A phenylalanine in a loop of propanediol dehydratase from Lactobacillaceae offers a binder both an aromatic ring to lean on and a backbone open to hydrogen bonding. A 70-residue helical minibinder covering this site is varied here. Nothing has been measured: all structures and all effects on binding are computed predictions.

Target sequence: MEINKPAIFIAKASDSEKFQTALYGIEEEGIPFREINDSDINNLSSMTTVEKAYQAALSSKLGVGLAYDDQYAYLHQKNLPAAEPLFKVSISKQESINHLGTNAARLVKGIPFKDIEEKGE

Starting binder sequence: SLEKDLKELFKYFSKKDQKELMKLFKKYQKSVAKEKELRKLVNYYIANAKEGASATTIIKLLKIAVTLVQ

Folding the sequences together gives this model.
Amino acid sequence: MEINKPAIFIAKASDSEKFQTALYGIEEEGIPFREINDSDINNLSSMTTVEKAYQAALSSKLGVGLAYDDQYAYLHQKNLPAAEPLFKVSISKQESINHLGTNAARLVKGIPFKDIEEKGE
Amino acid sequence: SLEKDLKELFKYFSKKDQKELMKLFKKYQKSVAKEKELRKLVNYYIANAKEGASATTIIKLLKIAVTLVQ
């Protein structure tokens, strides 16, 4: 049964445990989150990771979505263009992955972000 | 004042990025005329800039705000 509560939605494309530290970041900020799948969004599993993050954001009542695969994690917001997530972080950069979760919650709260080391800078 | 806050924010940005920010702020003001609301937004961006947020990040945040009020 789907819970109709405001939450950050999270879509996984991998079983990687490296994303776990992002969940700790969200919990520390006190914003609810929920993992979603194909039962929540039709054909979610067939989307690219960026598309998953965007669709998670669109479906979230908080307008914030996260998605990750074996290489990257993305933070998206429903009012950004679909191809332009707010942050893209290598899954191997564990401090930045923790801060990605923190920043998803802080985006909801409207408070300043923690620093993130982004690829390609 | 709003003018002082905007001048402080713009110190963190190149002239190119200042032009983009001003364009987006003008769009925001069309829908939200309240100075208090705009000052809250600008101070949020100043706080992010002080914490090291990139110009790209702050511009994206303002794009979100513009979309929300249109």

The phenylalanine is target F113. Binder helix 3 runs along the target loop from G110 to F113, while helix 4 reaches from F113 and F87 across to the target's Q77, N79 and L80. Each mutant is built on and compared with the baseline, the best design up to that point, which is initially the starting binder.

L61F/I64P replaces binder L61, which rests on target F113, and binder I64, which lies against target Q77, N79 and L80. Swapped into the baseline, the pair is predicted to impair binding severely and is dropped. No reliable bound arrangement emerges. Proline probably disturbs helix 4 and phenylalanine may crowd target F113, but their effects cannot be separated.

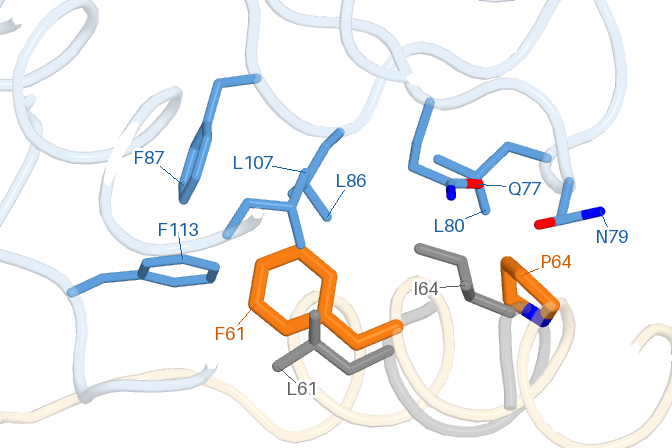
L61F/I64P is overlaid on the baseline pose near target Q77, N79, L80 and F113, with old side chains in gray, new ones in orange and target residues in blue. Here and below, any dashes link polar atoms that lie close in one sampled model; some don't hold up in repeat predictions, and the text doesn't count them.

K63E/L68F alters binder K63, which grazes target E84, and binder L68, which contacts target N79. Next to the baseline, this mutant is expected to bind far worse and is set aside. Its position on the target is uncertain. Repulsion between glutamates, or a bulky ring beside a polar amide, could be responsible.

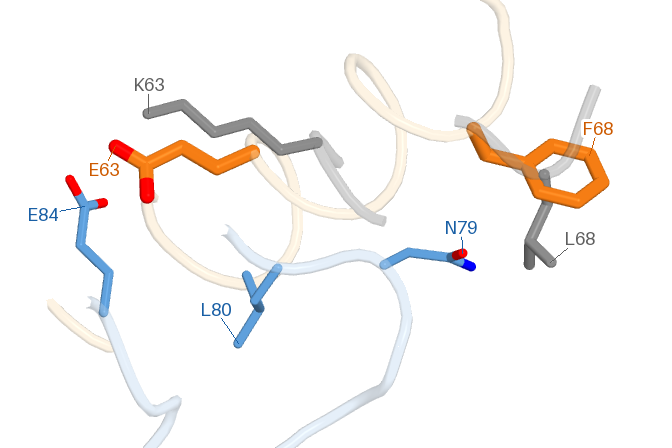
K63E/L68F is shown with target N79, L80 and E84.

Y44R exchanges the helix 3 tyrosine that lies over target G110 and I111. For this binder, the replacement is predicted to hinder binding greatly, so tyrosine stays. The mutant has no dependable pose. A flat ring plausibly covers the glycine backbone and neighboring isoleucine better than a flexible, charged arginine can.

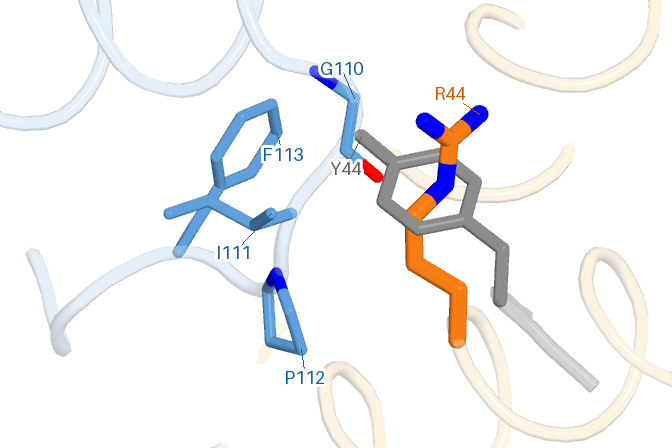
Y44R appears beside target G110, I111, P112 and F113.

K60Y/T67Y places two tyrosines on helix 4. Binder K60 lies along target L80 and L86 and hydrogen-bonds to the backbone of P85, while binder T67 touches target N79. Under these replacements, computed binding is much worse, and neither is kept. The new contacts cannot be assigned. Losing lysine's combination of a nonpolar stem and a hydrogen-bonding tip is one possible cause.

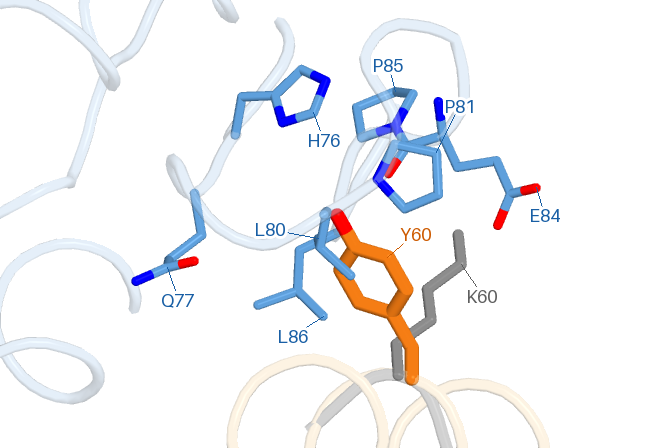
The K60Y replacement is overlaid on the baseline pose near target L80, P85 and L86.

A47Y/I64M changes binder A47, in marginal contact with target P112, and binder I64, seated against target Q77, N79 and L80. Taken as a whole, the mutant is expected to bind far less tightly than the baseline and is discarded. It cannot be placed with confidence. Tyrosine may need more room than alanine leaves, or methionine may fit less snugly than isoleucine.

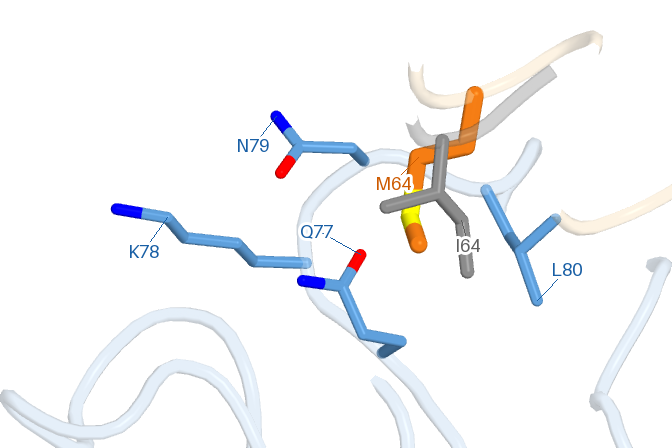
The I64M replacement is overlaid on the baseline pose beside target Q77, K78, N79 and L80.

N48D alters the binder asparagine that touches target P112 and hydrogen-bonds to the backbone of F113. Modelling suggests that it loosens binding sharply versus the baseline, which retains N48. No trustworthy complex results. Aspartate has nearly the same shape but is charged and cannot donate a hydrogen bond, so the amide probably serves as a donor to the target backbone.

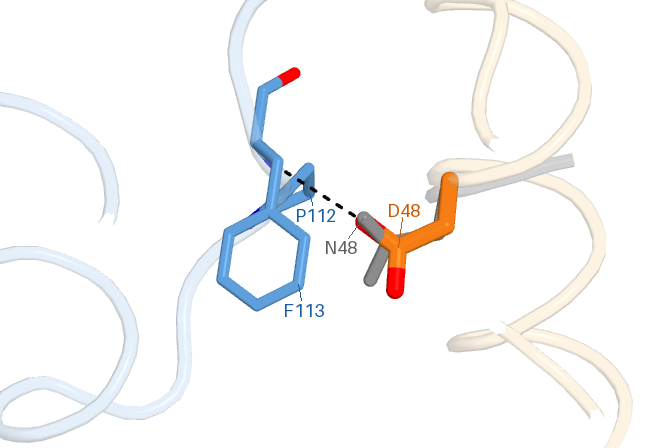
N48D is shown with target P112 and F113.

K63E by itself reverses the charge of the binder lysine that brushes target E84. Introduced into the baseline, it is predicted to impair binding heavily and is not kept. The binding geometry is unresolved, but repulsion from target E84 is a reasonable explanation. This replacement could account for the K63E/L68F result, leaving the effect of L68F unknown.

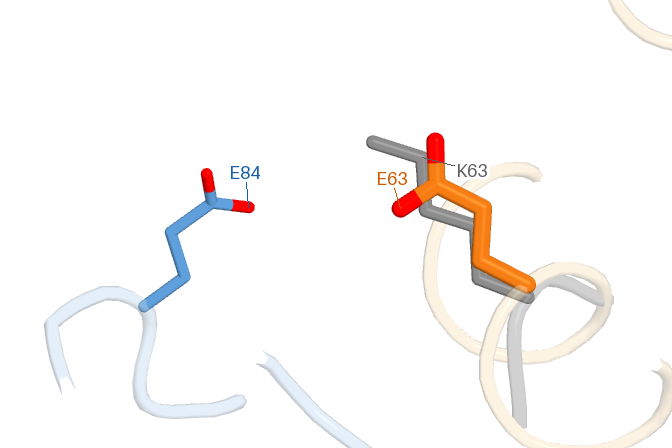
K63E is overlaid on the baseline pose next to target E84.

G52K/A53S changes a binder loop, where G52 lightly touches target D115 and A53 has no lasting target contact. Compared with the baseline, the mutant is predicted to bind better, and both replacements are carried forward. Binder K52 and S53 only skim target D115 and F113, respectively, while binder Y44 gains contact with target P112. Attraction to the aspartate or a small shift in seating may contribute, though neither replacement can be credited separately.

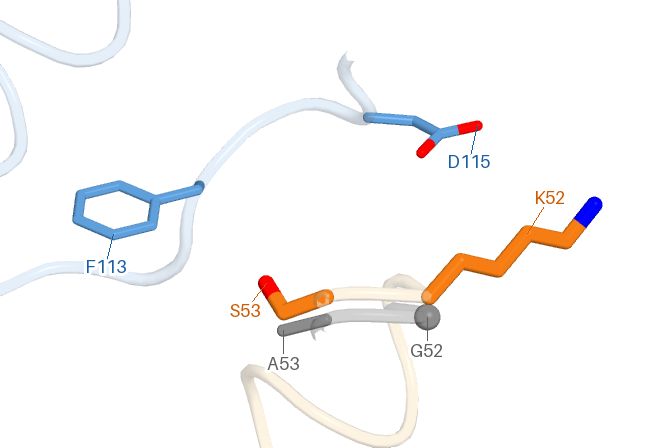
G52K/A53S is shown near target F113 and D115.

I64V shortens the binder isoleucine lying against target Q77, N79 and L80. In this binder, it is computed to hinder binding strongly, so isoleucine remains. Valine reaches the same residues, but binder K63 loses the salt bridge it makes with target E84 in the current baseline, and binder L68 leaves target N79. Isoleucine's extra carbon may help set how helix 4 sits.

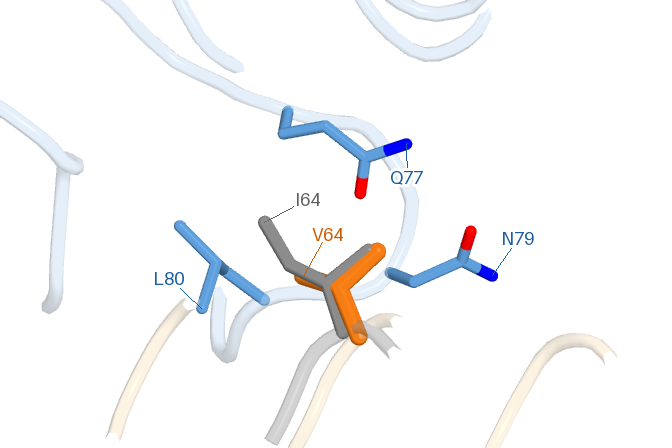
I64V is shown against target Q77, N79 and L80.

K34D reverses the charge of a binder loop residue that has no persistent contact with the target. With this replacement, predicted binding is better, and the mutant becomes the baseline. D34 makes no steady contact either, so the contacts do not explain the gain. An effect on loop conformation or overall charge is conceivable.

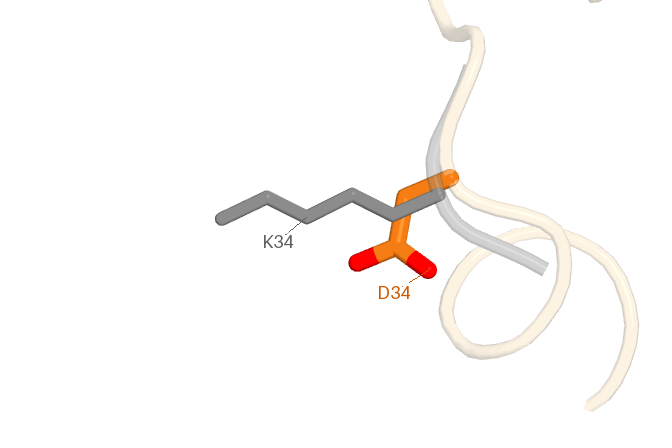
K34D is shown with no target residue near enough to draw.

K60V/I64Q replaces binder K60, now against target L80, P85 and L86 with its backbone hydrogen bond intact, and binder I64, now against target Q77 and L80. Taken together, the replacements are expected to make binding much weaker, and the baseline stands. No convincing pose is found. Valine's side chain cannot form the hydrogen bond, and glutamine brings polarity against target L80; either could be costly.

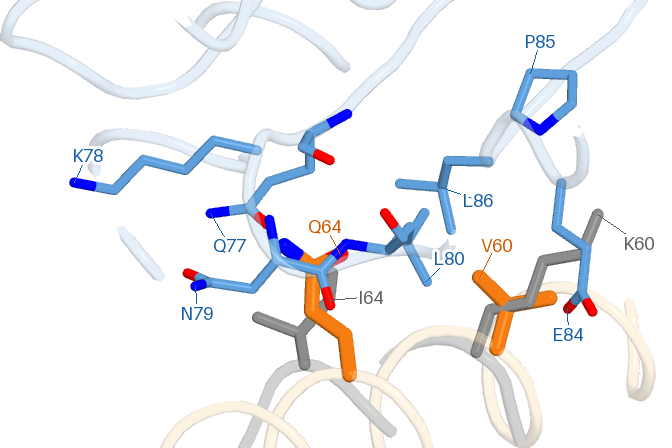
K60V/I64Q is overlaid on the baseline pose near target Q77, L80, P85 and L86.

K52H/K60D removes binder K52, which by now rests against target D115, and binder K60, the partner of target L80, P85 and L86. The calculation suggests greatly loosened binding relative to the baseline, so both lysines stay. The interface cannot be defined reliably. Aspartate is probably ill suited to a backbone carbonyl with target E84 nearby, although the histidine may share responsibility.

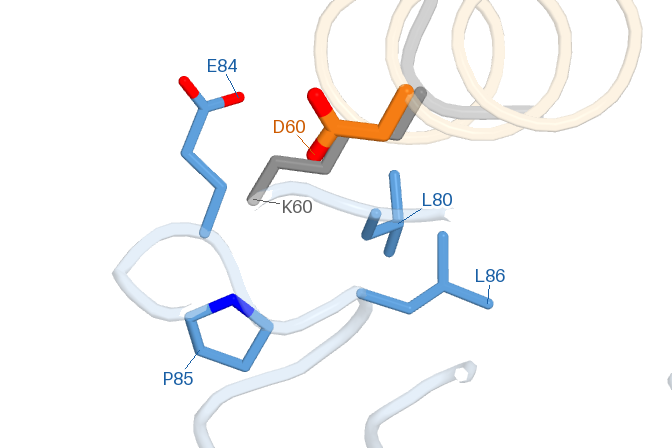
The K60D replacement is overlaid on the baseline pose beside target L80, E84, P85 and L86.

T57E/L68E puts glutamates in place of binder T57, which nestles against target F87 and F113, and binder L68, which meets target N79. Placed in the baseline, the pair is predicted to impair binding severely and is rejected. The model settles on no clear complex. Burying a carboxylate against aromatic rings would probably be unfavorable, though this mutant alone cannot assign the loss.

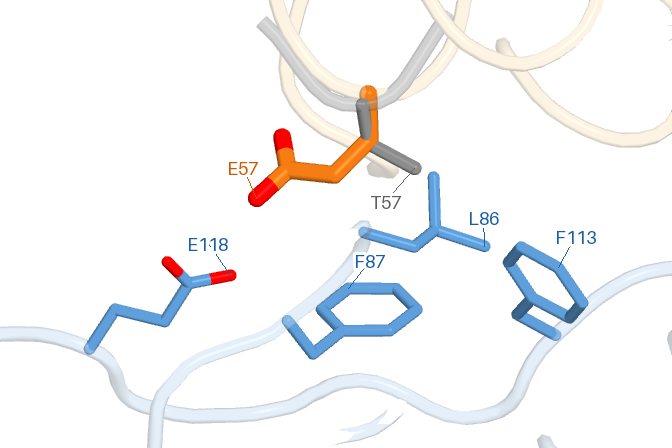
The T57E replacement is shown with target L86, F87, F113 and E118.

L68E changes only the binder leucine that meets target N79. Next to the baseline, this mutant is expected to bind better, and it is adopted. E68 hydrogen-bonds to target N79, whose amide is plausibly better matched by a polar acceptor than by leucine. The result points to T57E as the damaging member of the preceding pair.

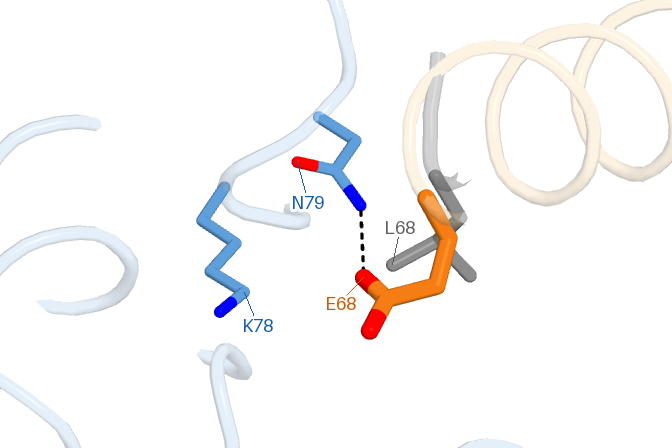
L68E is shown beside target K78 and N79.

N48H substitutes a ring for the binder amide that contacts target P112 and bonds to the F113 backbone. For this binder, it is predicted to hinder binding greatly and is not retained. H48 touches target P112 and F113 without the hydrogen bond, and binder E51 gains contact with P112 as binder A47 loses it. Together with N48D, this suggests that neither similar shape nor added packing makes up for asparagine's bond.

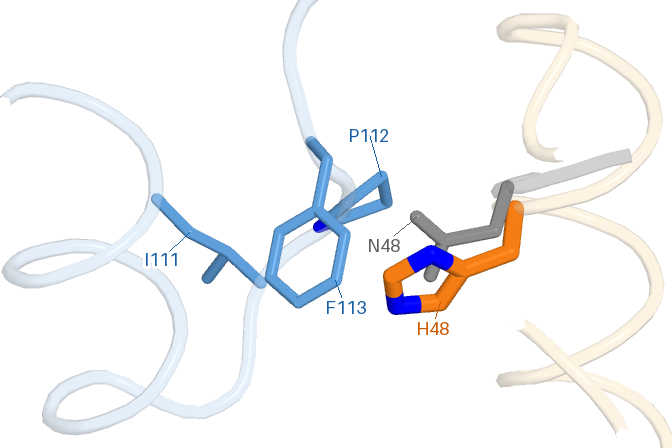
N48H appears with target I111, P112 and F113.

T67Y enlarges the binder threonine adjoining target N79. Under this replacement, modelled binding is worse, so threonine stays. Tyrosine still contacts target N79, leaving no evident cause beyond a possible excess of bulk. The loss is milder than with K60Y/T67Y, hinting that K60Y contributed there, although the baselines differ.

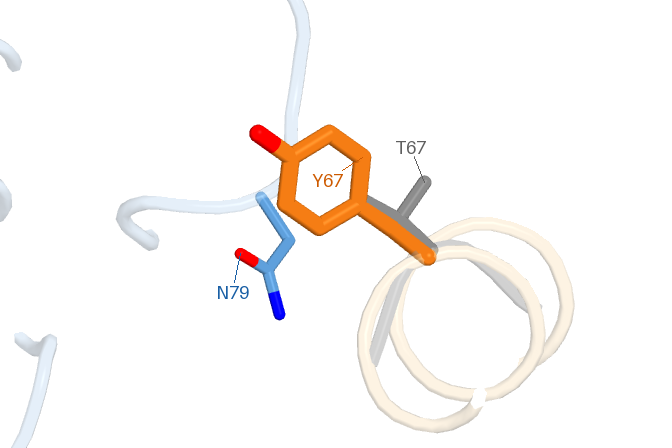
T67Y is shown next to target N79.

K60R/L61I exchanges binder K60, which spans target L80 and L86 and bonds to the P85 backbone, and binder L61, which leans on target F113. Taken as a pair, the replacements are expected to give far weaker binding than the baseline and are dropped. No secure pose results. Charge and hydrophobicity are conserved, so side-chain shape probably matters at one or both positions.

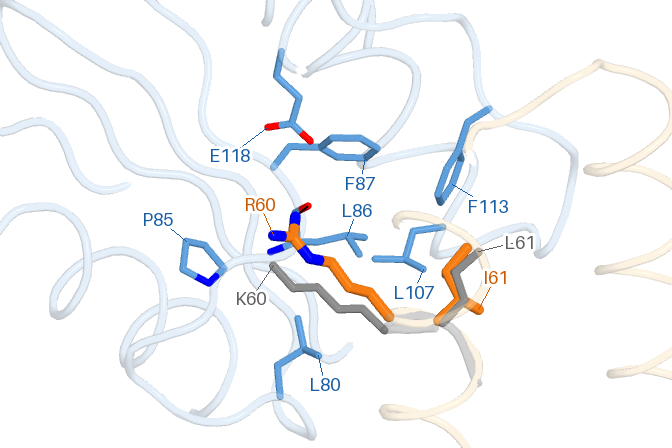
K60R/L61I is overlaid on the baseline pose near target L80, P85, L86 and F113.

The best design overall is K34D/G52K/A53S/L68E, which has a confidently modelled interface and is predicted to bind far better than the starting binder.

Final binder sequence: SLEKDLKELFKYFSKKDQKELMKLFKKYQKSVADEKELRKLVNYYIANAKEKSSATTIIKLLKIAVTEVQ

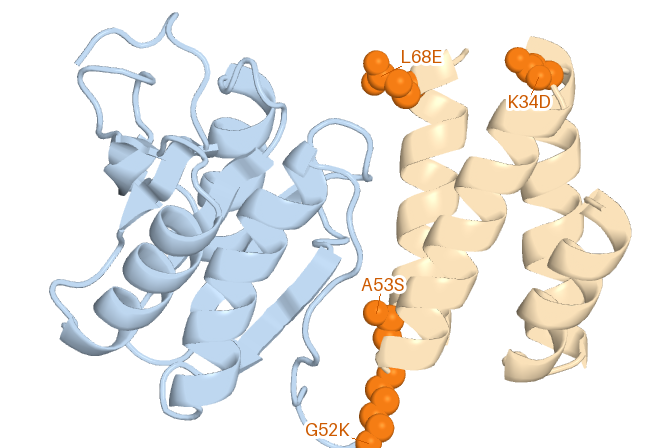
The whole final complex is shown with the target in pale blue, the binder in pale orange and the side chains that differ from the start as orange spheres.

The predictions favor a binder that pairs closely fitted packing with hydrogen bonds to the backbone of the target's loops. On helix 3, this means tyrosine at 44 over target G110, I111 and P112, alanine at 47 against P112, and asparagine at 48 bonding to the F113 backbone. On helix 4, it means a small, uncharged threonine at 57 against target F87 and F113, lysine at 60 reaching the P85 backbone, leucine at 61 on F113, and isoleucine at 64 against Q77, N79 and L80. The preferences at binder positions 47, 60 and 61 are less certain because they rest on paired replacements.

Around this core, the predictions favor lysine at binder position 63 near target E84, with a compact threonine at 67 and a hydrogen-bonding glutamate at 68 beside target N79. They also favor binder D34 and the K52/S53 pair in the loops, for less clear reasons. They argue against acidic residues at binder positions 57 and 63, arginine at 44, tyrosine at 67, a shorter side chain at 64, and giving up the amide at 48.